The target is a DUF6894 domain-containing protein from Bradyrhizobium, and the sequence used here may represent a single domain of it. The binding site lies along a helical surface that mixes hydrophobic and charged side chains, together with a neighboring loop and a small part of a strand. The binder is a nanobody (VHH).

Target sequence: MPRFHFHIMDGTDLFDRDGLQLPDVAAAKLEAIRLAGAVLSESRAGSIWQDQPWQMIVNDDPTPNTGLAHFTLTLTVRGSEAPTAT

Starting nanobody: QLQLVESGGGLVQPGGSLRLSCAASGFIFDLLYMAWVRQPHGKGLEYIATISPYDDTKYYSDSVKGRFTISRDNAKNTLYLQMNSLKPEDTAMYYCARLYLPRMLEGSYKGQGTQVTVSS

In silico complex, binder last:
Amino acid sequence: MPRFHFHIMDGTDLFDRDGLQLPDVAAAKLEAIRLAGAVLSESRAGSIWQDQPWQMIVNDDPTPNTGLAHFTLTLTVRGSEAPTAT
Amino acid sequence: QLQLVESGGGLVQPGGSLRLSCAASGFIFDLLYMAWVRQPHGKGLEYIATISPYDDTKYYSDSVKGRFTISRDNAKNTLYLQMNSLKPEDTAMYYCARLYLPRMLEGSYKGQGTQVTVSS
Repeated sequence: MPRFHFHIMDGTDLFDRDGLQLPDVAAAKLEAIRLAGAVLSESRAGSIWQDQPWQMIVNDDPTPNTGLAHFTLTLTVRGSEAPTAT
Repeated sequence: QLQLVESGGGLVQPGGSLRLSCAASGFIFDLLYMAWVRQPHGKGLEYIATISPYDDTKYYSDSVKGRFTISRDNAKNTLYLQMNSLKPEDTAMYYCARLYLPRMLEGSYKGQGTQVTVSS
């Protein structure tokens, strides 16, 4: 069963050194979505609202810069708040 | 404020049983993996059990498999560890932990712990 490492690159950077055994990439993509929801739900001052990209790199290595990357999940907020009418 | 408060530790003889509890607050308990880790005196942390928030899937280390049972009660925001057939090697401080992934200690939060001592 393949092992996937889920690295979060959001300015505080969390490296998944132990990884998780999952049957395939489809299972890893589902876990990545669930993990993103959990992490973002706990952060109110999260970088995503300050024009910083939120990124998760899913690869086969305890560090995000080595190994074979299976996919990258990138979240951005686009648009602007409407100006307050004067 | 995130809080994890462990209870139920104590002194027990070999072969005995204990049930640990962990009261959780300050996060959405239903969305996160919860785990028990332990630290024998003067040694590093050892993963022992994790429970999935998405289904009732449970993960155990080989050292406790078949003897320990992790469970959670989402209505009470409480995590449990049933420990049976206790051995002197199980003597440790036991911590409840909130994890982003099973066995991912990076970015985790753990409580202050409860001491379990197994001796005759």

Residues are numbered sequentially along each chain, not by an antibody scheme. All structures and binding effects described here are model predictions, and experiments might show something different.

In the starting complex, nanobody residues Tyr100 and Leu101 lie between the target's helix and loop, and both touch its Leu35. Around them, the binder's Arg98, Arg103 and Glu106 form salt bridges with target Glu42, Asp18 and Arg17, respectively. Each candidate makes one substitution in the best design so far, and only substitutions described as kept are carried forward.

Isoleucine in place of Tyr100 is predicted to impair binding severely. The tyrosine rests against target Leu14, Leu35, Val39 and Glu42 and hydrogen-bonds to that glutamate, whereas the isoleucine variant cannot be placed reliably on the target. A shorter, branched side chain probably cannot span this patch, even though it is hydrophobic.

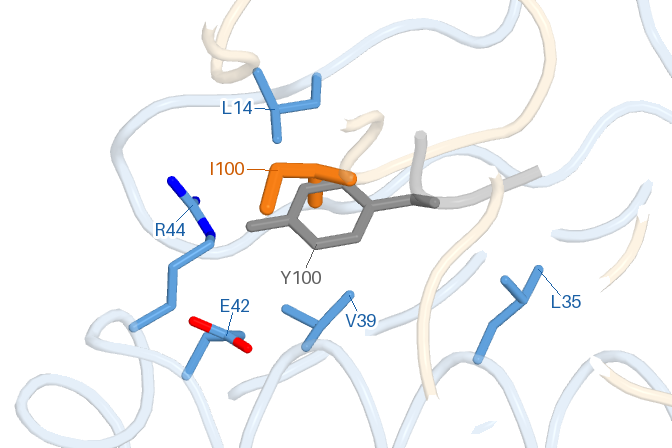
Isoleucine (orange) in place of Tyr100 (gray), with target Leu14, Leu35, Val39 and Glu42 in blue. Throughout, dashed lines are the polar contacts of just the one model drawn; the text goes by what most predictions agree on, which may be fewer bonds.

Phenylalanine in place of Tyr54 is computed to be favorable. Either ring lies against target Arg34, so the hydroxyl appears dispensable. The new contacts arise elsewhere: binder Phe27 meets target Glu42, while binder Leu31 touches Ala38 and forms a backbone hydrogen bond to Arg34. Phe54 is kept.

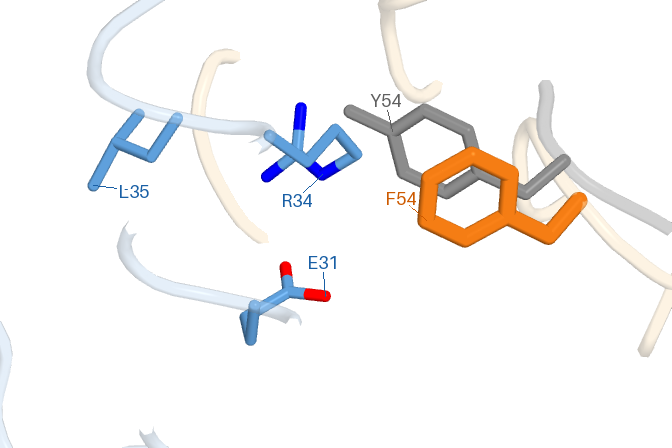
Phenylalanine in place of Tyr54, beside target Glu31, Arg34 and Leu35.

With valine in place of Leu31, predicted binding is greatly impaired. The leucine supplies the contacts just gained with target Arg34 and Ala38, and the valine candidate has no dependable binding geometry. Valine is shorter and branches next to the backbone, which may disturb both interactions.

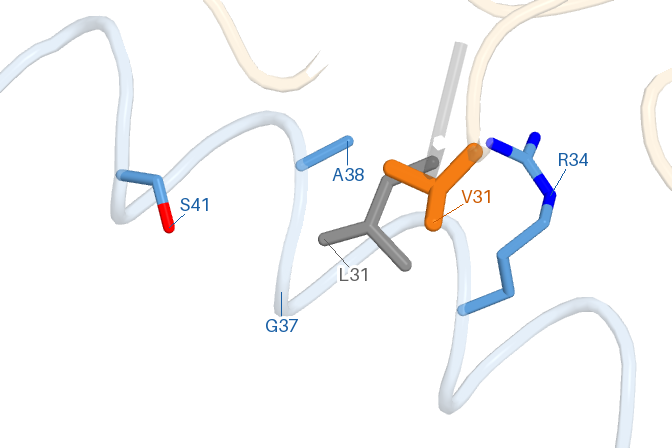
Valine in place of Leu31, near target Arg34, Gly37, Ala38 and Ser41.

Arginine in place of Tyr33 is computed to be highly unfavorable. The tyrosine hydrogen-bonds to target Glu31 and lies against both Glu31 and Arg34; with arginine, no convincing complex emerges. Although arginine could in principle pair with the glutamate, it would also bring positive charge close to Arg34 and remove a flat packing surface.

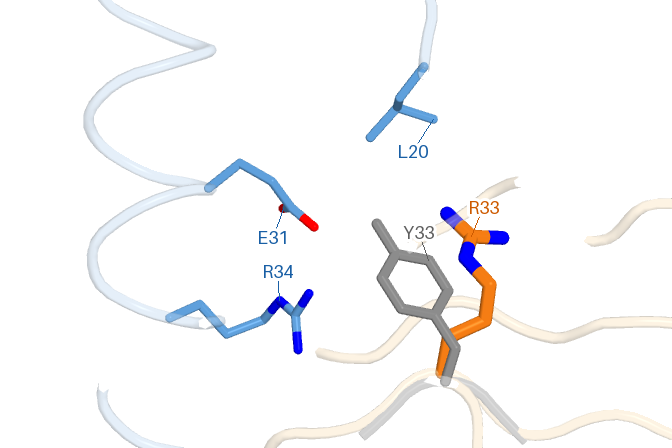
Arginine in place of Tyr33, overlaid on the earlier design's pose, with target Leu20, Glu31 and Arg34.

A candidate with valine in place of Tyr100 is predicted to bind far more poorly. In the best design so far, the tyrosine adds a backbone hydrogen bond with target Arg34 to its original contacts. Valine leaves the binding mode uncertain, as isoleucine does, again suggesting insufficient reach across the hydrophobic patch.

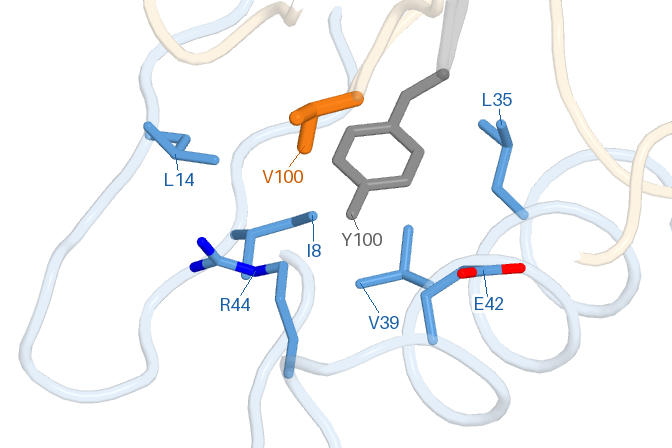
Valine in place of Tyr100, among target Leu14, Leu35, Val39 and Glu42.

Valine in place of Pro102 is predicted to impair binding sharply. Proline sits against target Leu20, and without it the nanobody finds no well-defined position. Since valine offers a similar amount of nonpolar surface, the likelier loss is proline's restraint on the backbone of this binder loop.

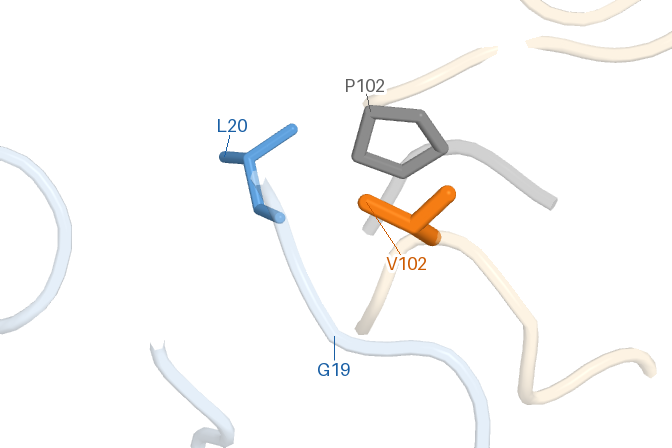
Valine in place of Pro102, next to target Gly19 and Leu20.

Leucine in place of Phe54 is predicted to improve binding, and it is kept. The phenylalanine lies against target Arg34, while leucine only grazes it, so the contacts do not explain the gain. The progression from tyrosine through phenylalanine to leucine suggests that a smaller, nonpolar side chain is easier to accommodate here.

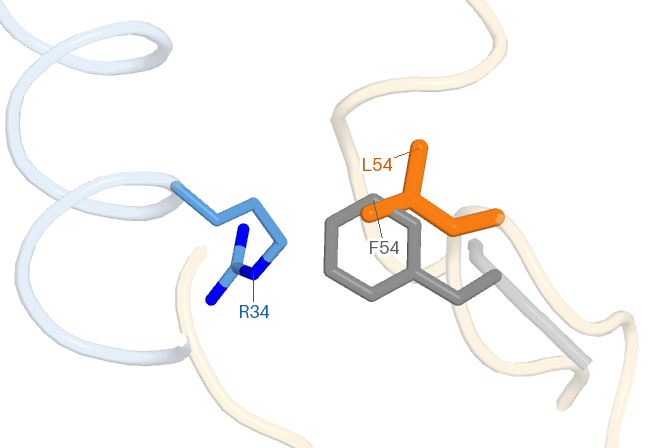
Leucine in place of Phe54, beside target Arg34.

Glycine in place of Leu31 is computed to be strongly unfavorable. The backbone hydrogen bond to target Arg34 survives, but packing against Arg34, Gly37 and Ala38 disappears, and binder Ile28 loses target Ser41. A salt bridge gained between binder Arg103 and target Asp18 does not compensate. The small residues on this part of the helix probably leave room that a binder side chain needs to fill.

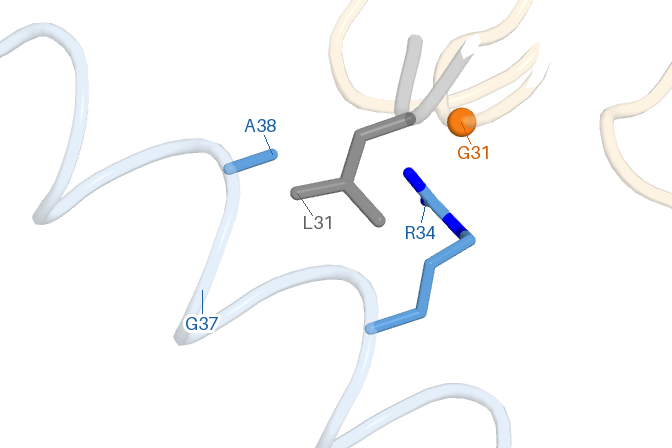
Glycine in place of Leu31, facing target Arg34, Gly37 and Ala38.

With phenylalanine in place of Leu31, predicted binding is impaired. The ring still covers target Gly37 and Ala38, and the backbone hydrogen bond remains, but packing against Arg34 is lost, as is the contact of binder Ile28 with target Ser41. Both smaller and larger replacements fare worse, which points to leucine's shape as the useful feature.

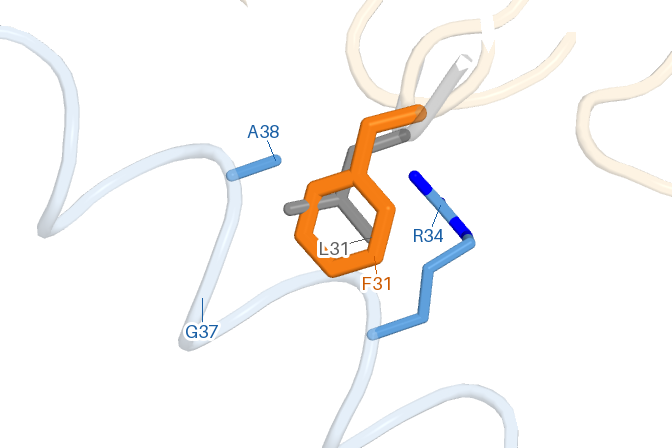
Phenylalanine in place of Leu31, with target Arg34, Gly37 and Ala38.

Aspartate in place of Tyr100 is computed to be very unfavorable. The tyrosine's broad packing and hydrogen bonds give way to a complex too uncertain to interpret. Aspartate would put a short, charged group among target Leu14, Leu35 and Val39, where desolvation and repulsion from Glu42 are both likely costs.

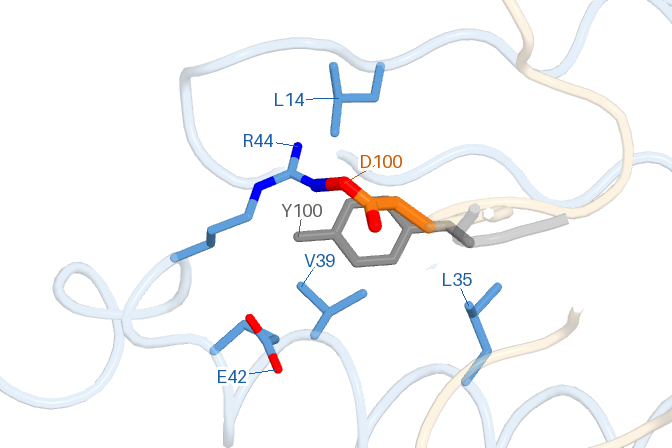
Aspartate in place of Tyr100, near target Leu14, Leu35, Val39 and Glu42.

Phenylalanine in place of Gly107 is predicted to impair binding. The ring makes fuller contact with target Leu14, which glycine scarcely reaches, and binder Tyr100 gains target Ala38. However, binder Leu101 loses target Glu31, and the salt bridge from binder Glu106 to target Arg17 breaks. The added bulk may shift the surrounding loop at a cost that exceeds the local gain.

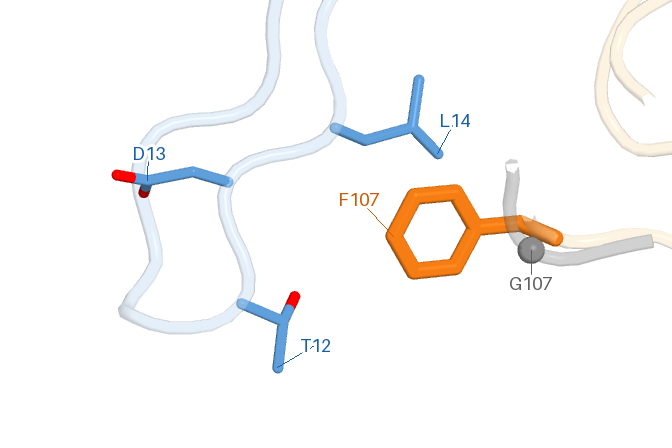
Phenylalanine in place of Gly107, beside target Thr12, Asp13 and Leu14.

The computed effect of tyrosine in place of Phe27 is strongly unfavorable. Tyrosine retains the contact with target Glu42 and adds Ser41, but binder Ile28 loses that serine, and binder Leu31 and Leu32 both lose target Ala38. Accommodating a single hydroxyl seems to draw the neighboring residues away from the helix.

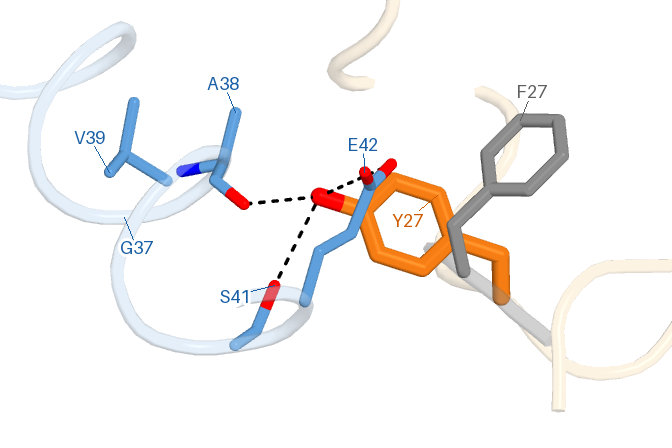
Tyrosine in place of Phe27, with target Ala38, Ser41 and Glu42.

Phenylalanine in place of Leu32 is computed to be favorable and is kept. Leucine touches only target Ala38, whereas the ring extends to Glu42, plausibly covering the helix more fully. Elsewhere, binder Leu54 gains target Glu31 and binder Tyr100 gains Ala38. In exchange, the nanobody's Phe27 and Ile28 lose their contacts with Glu42 and Ser41, and its Tyr100 no longer hydrogen-bonds to Glu42.

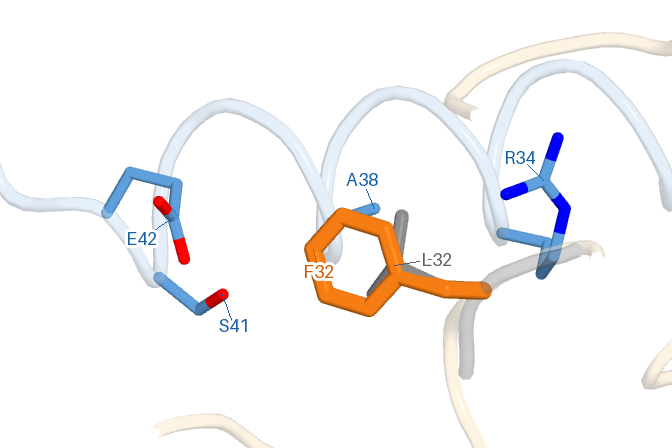
Phenylalanine in place of Leu32, near target Arg34, Ala38, Ser41 and Glu42.

Lysine in place of Arg103 leaves predicted binding essentially unchanged. Arginine forms a salt bridge with target Asp18, while lysine makes only marginal contact. New packing of binder Leu31 against target Gly37 and binder Tyr100 against target Glu42 may offset the loss, or the bridge may contribute little. Arg103 stays.

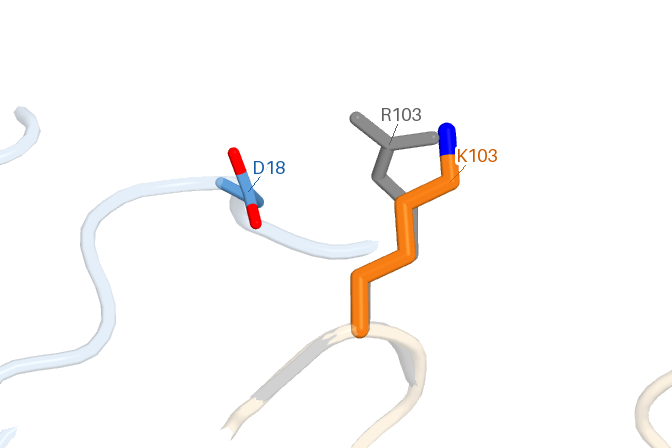
Lysine in place of Arg103, beside target Asp18.

Arginine in place of Tyr33, now in the design carrying Phe32 and Leu54, is again predicted to impair binding severely. The tyrosine's hydrogen bond to target Glu31 and its packing against Glu31 and Arg34 give way to an unresolved binding mode. The same result in two backgrounds suggests a mismatch local to this position.

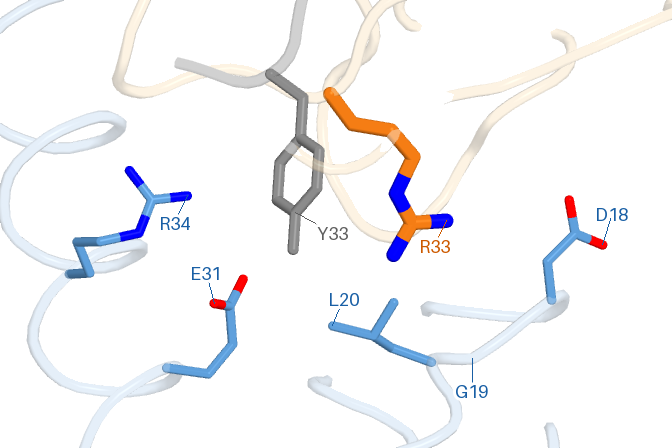
Arginine in place of Tyr33, with target Asp18, Leu20, Glu31 and Arg34.

Asparagine in place of Arg98 is computed to be unfavorable. The salt bridge to target Glu42 becomes a hydrogen bond from a neutral side chain. Binder Tyr100 regains its hydrogen bond to that glutamate and binder Leu31 touches target Gly37, but these apparently cannot replace the charge pairing.

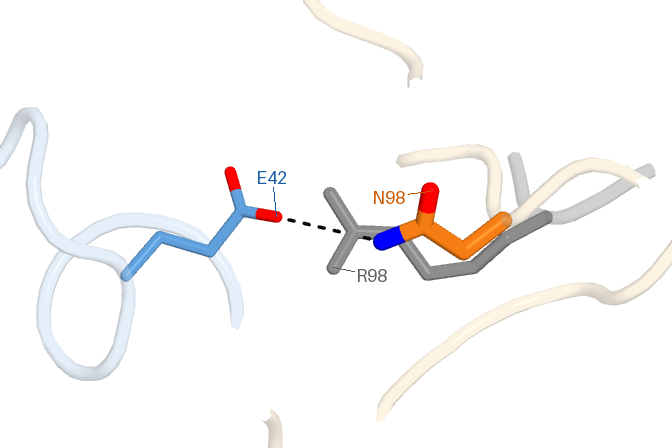
Asparagine in place of Arg98, facing target Glu42.

Phenylalanine in place of Tyr100 is computed to be about neutral, and tyrosine stays. The ring preserves packing against target Leu14, Leu35, Ala38 and Val39 and adds Glu42, while the backbone hydrogen bond to Arg34 persists. Set beside isoleucine, valine and aspartate, this implies that the aromatic ring matters much more than its hydroxyl.

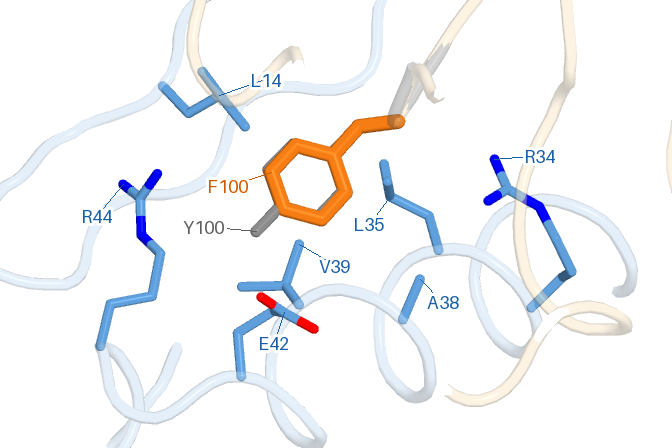
Phenylalanine in place of Tyr100, among target Leu14, Arg34, Leu35, Ala38, Val39 and Glu42.

The best design overall carries phenylalanine in place of Leu32 and leucine in place of Tyr54. It is predicted to bind far better than the starting nanobody, with moderate confidence in the modelled interface.

Final nanobody: QLQLVESGGGLVQPGGSLRLSCAASGFIFDLFYMAWVRQPHGKGLEYIATISPLDDTKYYSDSVKGRFTISRDNAKNTLYLQMNSLKPEDTAMYYCARLYLPRMLEGSYKGQGTQVTVSS

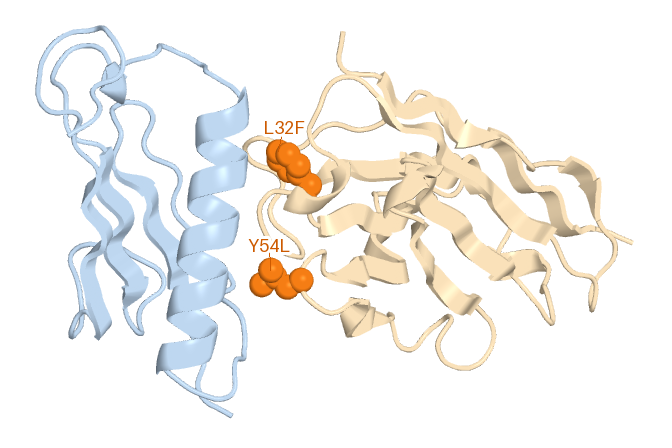
The whole final complex, with the target in pale blue, the binder in pale orange and the side chains that differ from the start as orange spheres.

Against this target, the predictions favor an aromatic ring at binder position 100, bridging target Leu14 and the helical residues Leu35, Ala38 and Val39, with proline at binder position 102 beside target Leu20. Binder Leu101 and Met104 extend this surface, although neither is varied. Along the helix, the favored binder side chains are leucine at 31 and phenylalanine at 32 over target Ala38, and tyrosine at 33 and leucine at 54 beside target Glu31 and Arg34. Arginine at 98 is preferred opposite target Glu42, whereas position 103 accepts arginine or lysine.

The predictions disfavor short branched or acidic residues at 100, arginine at 33, valine at 102 and loss of the charge at 98. They also argue against shrinking or enlarging Leu31, adding a hydroxyl at 27 or placing a bulky ring at 107. At the latter two positions, extra local contact comes with the loss of neighboring interactions, so a substitution is best judged by its predicted effect on the whole interface.